# Minibinder variants against hydrogenase maturation factor HypA

The target is hydrogenase maturation factor HypA from Eubacteriales.

Target sequence: MHELGILSSMLKTLDQIMIDENLSSIEKVVLRVGEISGVVPAYIEECYPAAVYKTKYENMQLEMEVVPGIVRCNDCKKEFNAYLHDLKCPNCGSQDLFPLSGREFMIKEIIAC

Starting binder sequence: KKRRRPAKLFTEVLLAPISSDDKEETIPFSFDGKDITVTFVKLDDDDDDDDKYIAKVSIDGGEPKTYEATEINGVATVIFSQ

Co-folded model of the target and the binder:
């Protein structure tokens, strides 16, 4: 999955939001980016200028809030940050994990007129 | 000139990478003090015309509500209400 594709989908969603909410422009978008969502914030930052170039969003500011990737080990029930432990349970070594948070990629907030 | 305060959305927007091989992708998370589970479901592939998606959204373990979902270049999107 290329982050440019994710950003393109986001911009099309913002187009619909502008219509639905009768907005003239969006000055800033704030995202929630989960650590285990498959979306990498640094790559989003890298792709963002190209994604908005020569669009109505060219001057829109991007802000990202990282959400910790918390899981529960299905074998020993330990809850831990999967990102910090390379997707392995620090208690028992299991890779059989259930996500509790950090899987999401969401539009959290927009600043618009 | 028009200047506005931050606009809080009354709808939520979730975007998720999905695999073309999977019929379902389930995304549990917590937001705004609620436990939310979104399941993107690829509709029957026997229809040669279009691949279509829905999203089933459960809030705090409640009855799932079904929403239309879109897919563009491997990214599923749903706009839903709390």
């Amino acid at each position: 999955m290329h982050e440019l594709g994710i950003l393109s989908s986001m911009l099309k969603t913002l187009d619909q939001i502008m219509i639905d909410e009768n907005l003239s422009s969006i000055e800033k978008v704030v995202l929630r980016v989960g650590e285990i969502s498959g979306v990498v914030p640094a790559y989003i930052e890298e792709c963002y200028p190209a994604a908005v170039y020569k669009t109505k969003y060219e001057n829109m500011q991007l802000e990202m809030e990282v959400v910790p990737g918390i899981v529960r080990c299905n074998d020993c029930k330990k809850e831990f940050n999967a990102y910090l432990h390379d997707l392995k349970c620090p208690n028992c070594g299991s890779q059989d994990l259930f996500p509790l948070s950090g899987r999401e990629f969401m539009i959290k907030e927009i600043i618009a007129c | 000139k028009k200047r506005r305060r931050p606009a809080k959305l009354f709808t939520e927007v979730l975007l998720a990478p999905i695999s073309s091989d999977d019929k379902e992708e389930t995304i549990p998370f917590s937001f705004d003090g609620k436990d939310i589970t979104v399941t993107f479901v690829k509709l029957d592939d026997d229809d040669d015309d279009d691949d279509k998606y829905i999203a089933k959204v459960s809030i705090d373990g409640g009855e799932p509500k079904t929403y239309e979902a879109t897919e563009i270049n491997g990214v599923a999107t749903v706009i839903f209400s709390q």

All structures and effects on binding described here come from computation, not from experiment.

## The binder's N-terminal loop and first strand

K8R, in the binder's first strand, leaves predicted affinity essentially unchanged. The lysine has no consistent partner, whereas the arginine forms a salt bridge with target E109 and lies against I111. Contacts with target I111 and I17 are lost elsewhere, which may offset the gain. The starting design remains the running best.

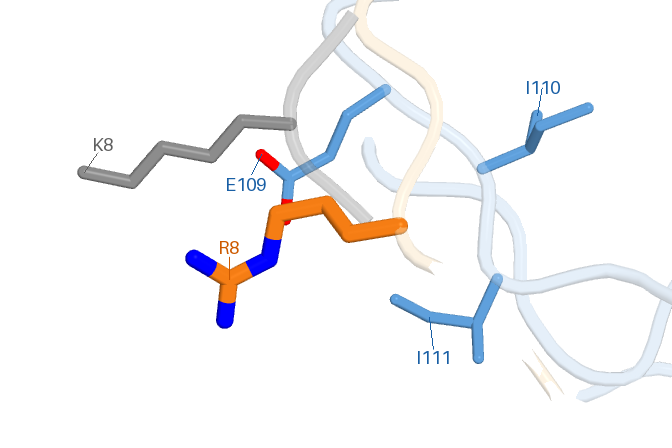
K8R beside target E109, I110 and I111, with the old side chain in gray, the new one in orange and target residues in blue. Each close-up shows one of several predicted models, with close polar atoms joined by dashes; only those that persist from model to model count as bonds in the text.

The variant with R4L and E12Q ranks worse than the starting design. In the loop, binder position 4 trades target C113 for I110, while Q12 in the first strand sits closer against target M106. Binder P6 loses target I111, and binder A7 loses its backbone hydrogen bond to I110, so the new contacts may come at the expense of strand pairing.

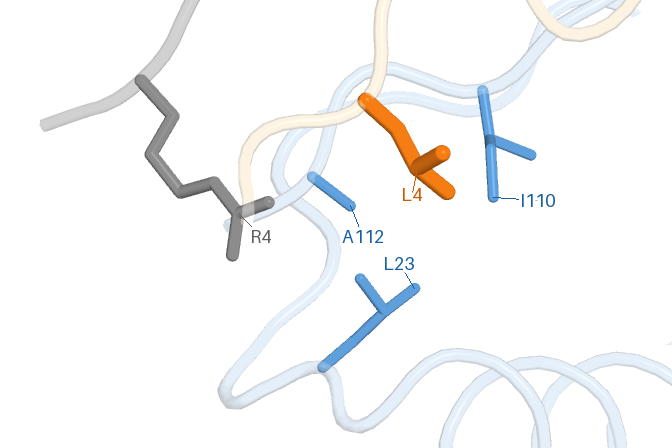
R4L with target L23, I110 and A112.

With R5Y alone, predicted affinity falls. The loop arginine only grazes target A112, but the tyrosine lies against L23, I110 and A112 and bonds to the I110 backbone. The binder shifts, and its R4, P6 and A7 lose their original contacts. The ring appears to rearrange the interface more than it adds to it.

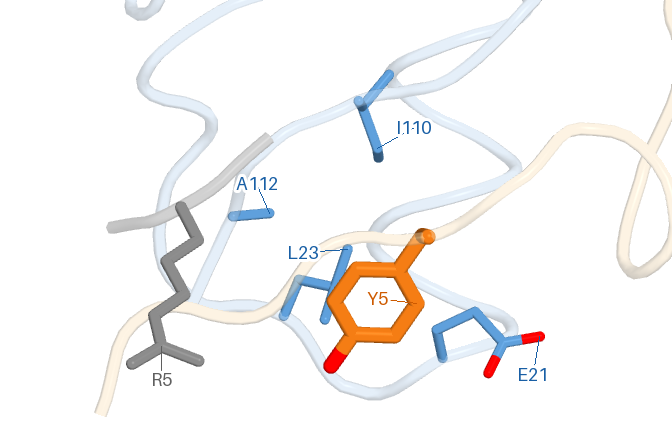
R5Y with target E21, L23, I110 and A112.

Combining P6L and L15Y gives what is expected to be a much weaker binder. In a shifted pose, loop residue L6 reaches target E21, L23 and I110. The original L15, in the first strand, rests against target S9, M10 and F105 and makes a backbone hydrogen bond with F105; the tyrosine keeps none of this. Losing that anchor is a plausible cause, though the edits are not separated.

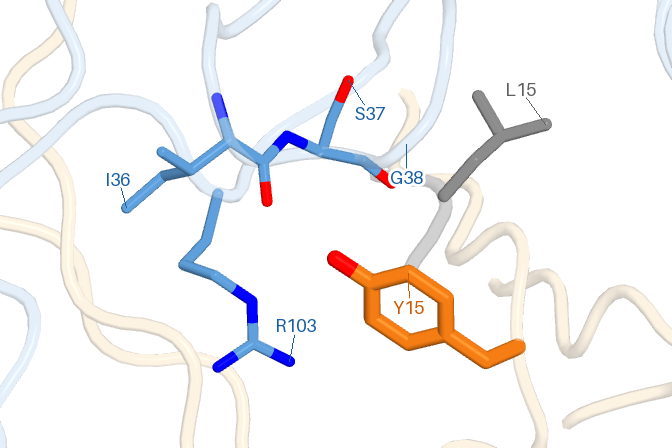
L15Y with target I36, S37, G38 and R103.

L14Y with I79L also ranks far worse. Binder L14 lies against target E104 and M106, whereas the larger tyrosine merely brushes F105. Position 79, in the seventh strand, touches the target helix only lightly with either side chain. Binder L9 also loses target I17 and I110, suggesting that the first strand is less well seated.

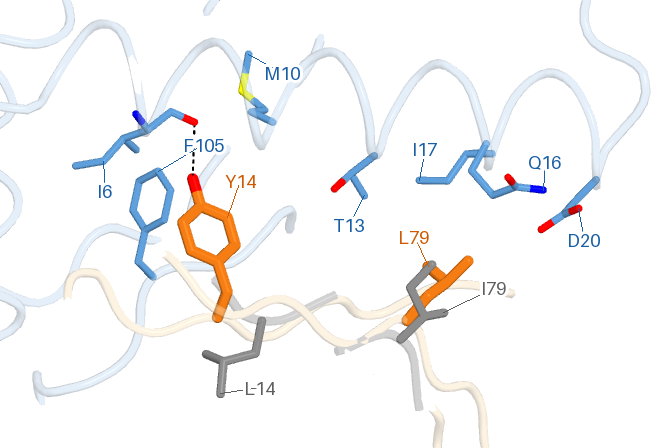
L14Y and I79L with target residues including T13, Q16, I17, D20 and F105.

## The first and second strands

Predicted affinity rises with P17E and P28I. Position 17, in the first strand, touches target M1 before and after, and position 28, in the second, moves from target P99 to F98. Binder A7 now bonds to the backbone of target A112 instead of I110. Replacing prolines may suit the strands by restoring backbone NH groups, but neither edit can be credited alone. This variant becomes the running best.

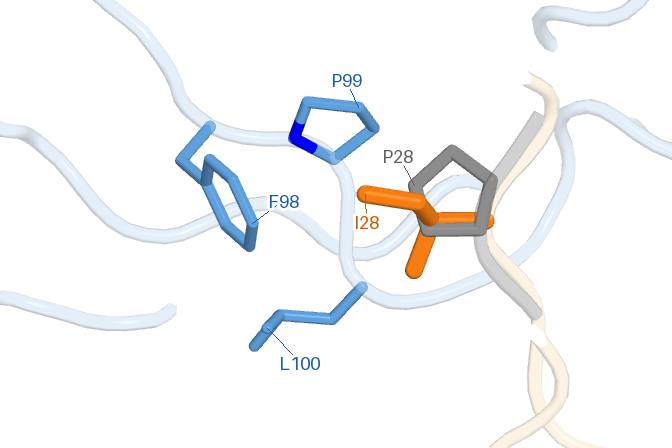
P28I with target F98, P99 and L100.

On that background, K8R together with F31L ranks better still, and both edits are carried forward. The arginine preserves the salt bridge to target E109 that the lysine already makes here. In the second strand, L31 keeps target R32 but gives up M106 and K108. Binder L14 and F80 now reach M106, and binder T11 gains a backbone hydrogen bond to K108. The smaller leucine may let the chains settle together, although its effect is not isolated.

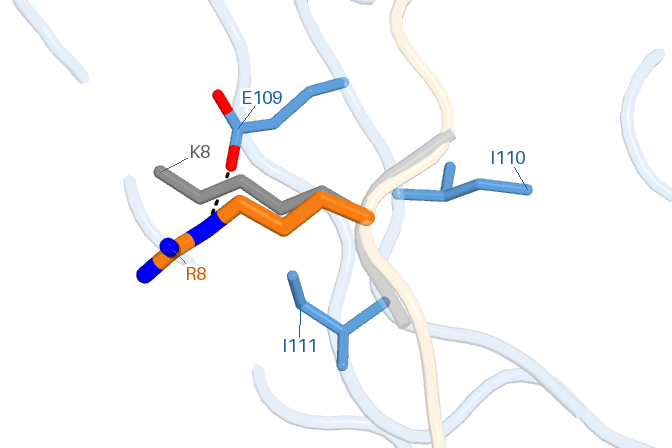
K8R with target E109, I110 and I111.

L15F with F29H sends predicted affinity down sharply. Binder F15 keeps the backbone bond to target F105 and spreads onto T13, M106 and I107, but loses I6. In the second strand, H29 meets target E104 and M106 as the phenylalanine does, though with a more polar ring. The backbone bond from binder T11 to target K108 disappears, so extra bulk at position 15 may disturb pairing farther along.

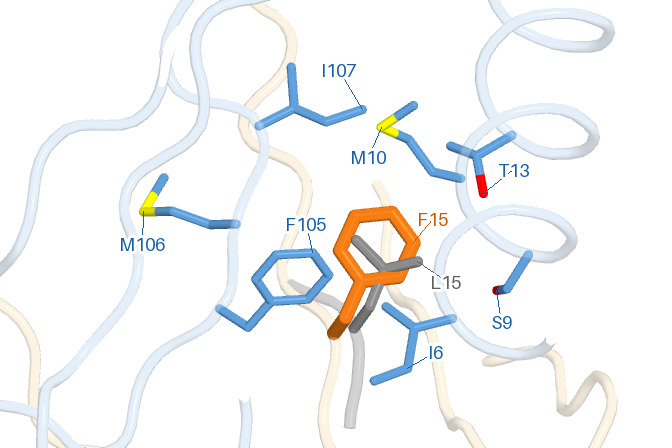
L15F among target I6, S9, M10, T13, F105, M106 and I107.

The L15D and F29Y variant is expected to be a far weaker binder. It cannot be placed reliably on the target, so its contacts are unknown. Aspartate would put a charge where leucine meets target I6, M10 and F105, a likely penalty, but the hydroxyl added at binder position 29 could also contribute.

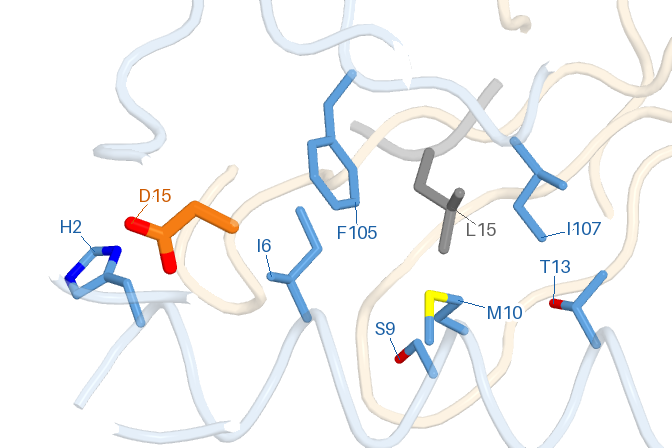
L15D, laid onto the earlier design's pose, with target residues including I6, S9, M10 and F105.

Pairing R5P with L15Y ranks far below the running best. Loop position 5 stays in only glancing contact with target A112 and C113. This time the tyrosine remains at the interface and hydrogen bonds to target T13, but it loses I6. The bond between binder T11 and target K108 is again lost, as is the contact of binder L14 with M106, consistent with a ring fitting this site poorly.

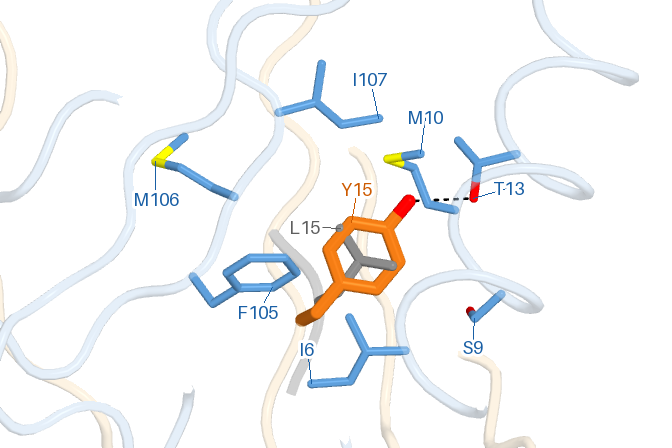
L15Y among target I6, S9, M10, T13, F105, M106 and I107.

For R8M with E17F, the fall in predicted affinity is large. Methionine cannot maintain the salt bridge to target E109 and, in a different pose, only skims F105 and M106. Binder position 17 goes from a faint contact with target H2 to no stable partner. The lost charge pair may help hold the strand in register, but either edit could drive the movement.

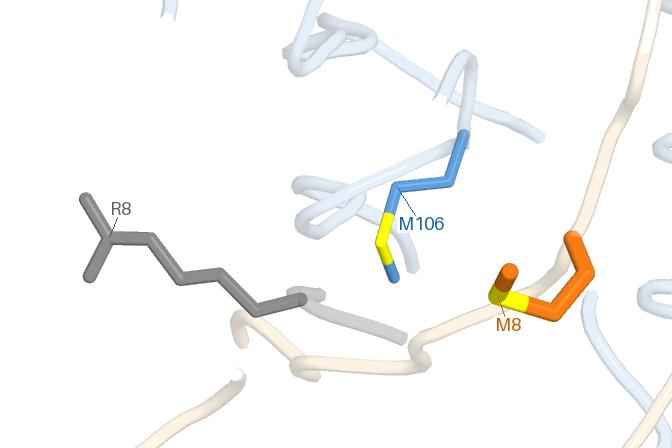
R8M with target M106.

## Contacts along the target helix and at the edges

The single edit T11L is expected to give a stronger binder and becomes the running best. This first-strand position keeps its backbone bond to target K108, and the leucine adds contacts with I17 on the helix and I110 on the strand. A longer, nonpolar side chain probably bridges these isoleucines better than threonine can. Binder L15 also gains target I107.

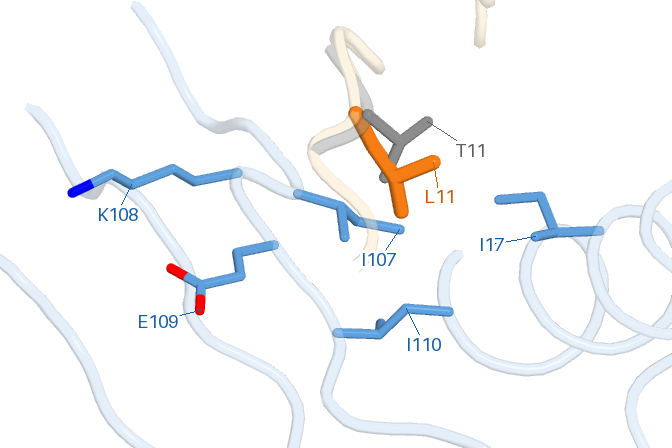
T11L with target I17, I107, K108, E109 and I110.

L11K with L31F ranks worse. The lysine still touches target I17 and forms a salt bridge with E21, but loses I110 and the backbone bond to K108. The restored F31 regains target K108, while binder L14 loses M106. That backbone bond is also absent in the earlier F31 designs, so the loss cannot be assigned to lysine alone.

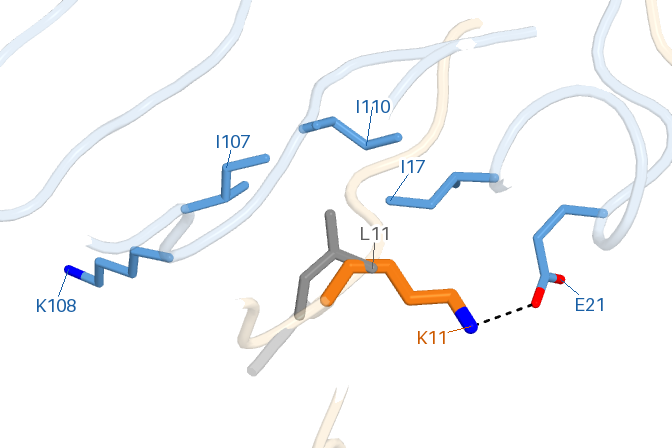
L11K with target I17, E21, I107, K108 and I110.

R5T and I28V together make little difference to predicted affinity, and neither is kept. Binder position 5 remains marginal beside target C113. The shorter V28 only brushes target F98 and its neighbors, suggesting that close contact with F98 is dispensable.

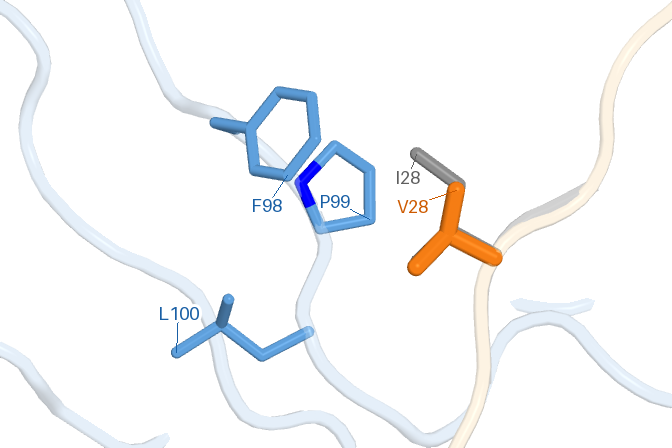
I28V with target F98, P99 and L100.

The variant carrying L11Y and E25Q ranks about level with the running best, which stands. Tyrosine retains the leucine's contacts with target I17 and I110 and the backbone bond to K108, and adds a hydrogen bond to E21. The site thus seems to have room for a ring. Binder position 25, in the second strand, has no lasting partner in either form.

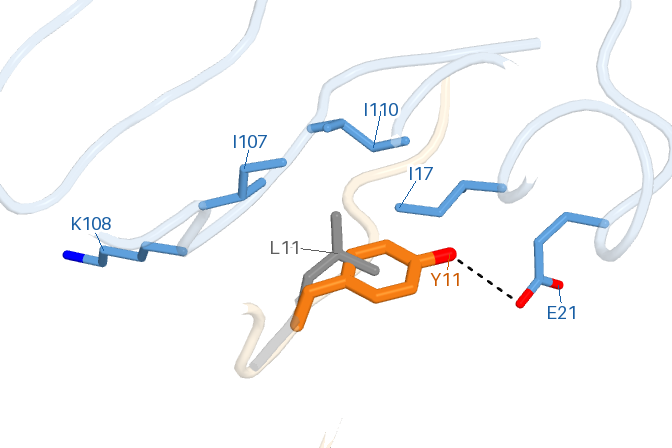
L11Y with target I17, E21, I107, K108 and I110.

Predicted affinity falls with P6N and V13T. The loop asparagine hydrogen bonds to target E27, which the proline only touches, and reaches I111 and A112. In the first strand, threonine keeps the valine's side-chain contact and backbone bond with target I107. The contacts do not explain the drop; a hydroxyl against nonpolar I107 or a looser loop might.

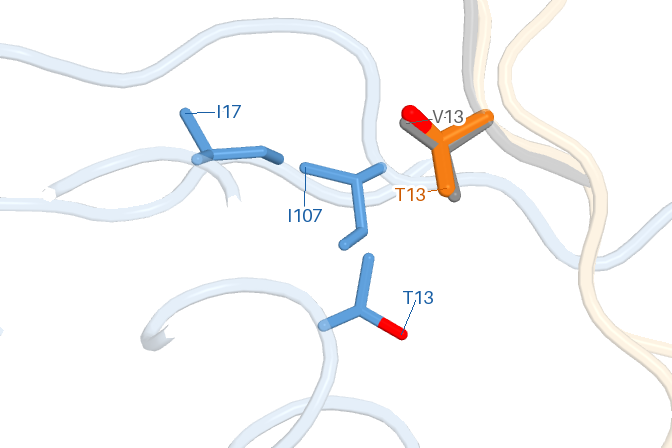
V13T with target T13, I17 and I107.

With I28P and I72V, the ranking hardly moves, and the running best is retained. The restored proline returns from target F98 to P99, and V72, in the sixth strand, has only light contact with target S9 and K12 where isoleucine rests against K12. Tolerance of proline here suggests that P17E may account for more of the earlier gain, though the backgrounds differ.

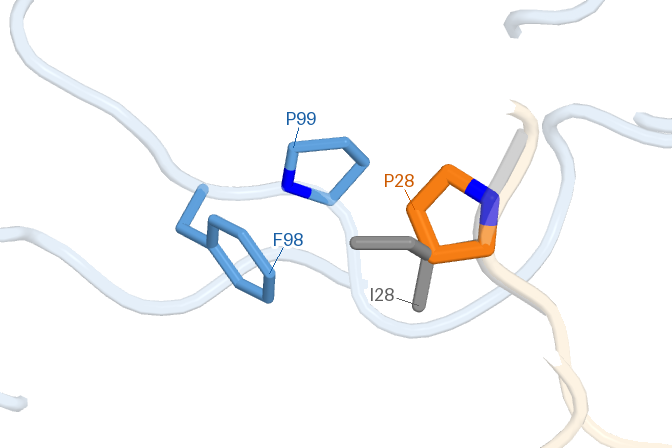
I28P with target F98 and P99.

## The resulting interface

The best design overall is the T11L variant, which also carries K8R, P17E, P28I and F31L. It ranks far better than the starting design, and its interface is predicted with confidence.

Final binder sequence: KKRRRPARLFLEVLLAEISSDDKEETIIFSLDGKDITVTFVKLDDDDDDDDKYIAKVSIDGGEPKTYEATEINGVATVIFSQ

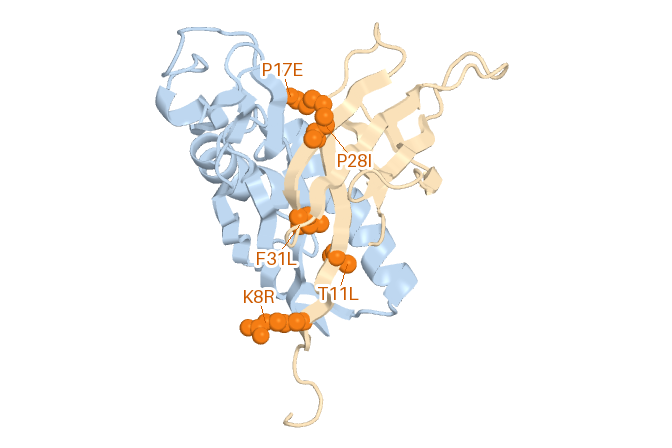
The whole final complex, with the target in pale blue, the binder in pale orange and side chains that differ from the start as orange spheres.

The predictions favor a binder strand paired along the target from F105 to A112, with backbone hydrogen bonds from binder positions 7, 9, 11, 13 and 15. The clearest side-chain gain comes from a large hydrophobic residue at position 11, spanning target I17 and I110; leucine serves, and tyrosine appears tolerated. The favored designs keep valine at 13 against target I107, leucine at 15 against I6, M10 and F105, and a positive charge at 8 facing E109. Binder L14, F29, L31 and F80 provide nonpolar cover for target M106, while I72, V75, T77 and I79 line the helix. Position 28 appears permissive.

The predictions disfavor a ring or negative charge at binder position 15, tyrosine at 14, lysine at 11 and loss of the charge at 8, although each is seen only alongside another edit. Hydrophobic replacements in the N-terminal loop also fare poorly. Across these variants, added contacts tend to bring no predicted benefit when the strand pairing is disturbed.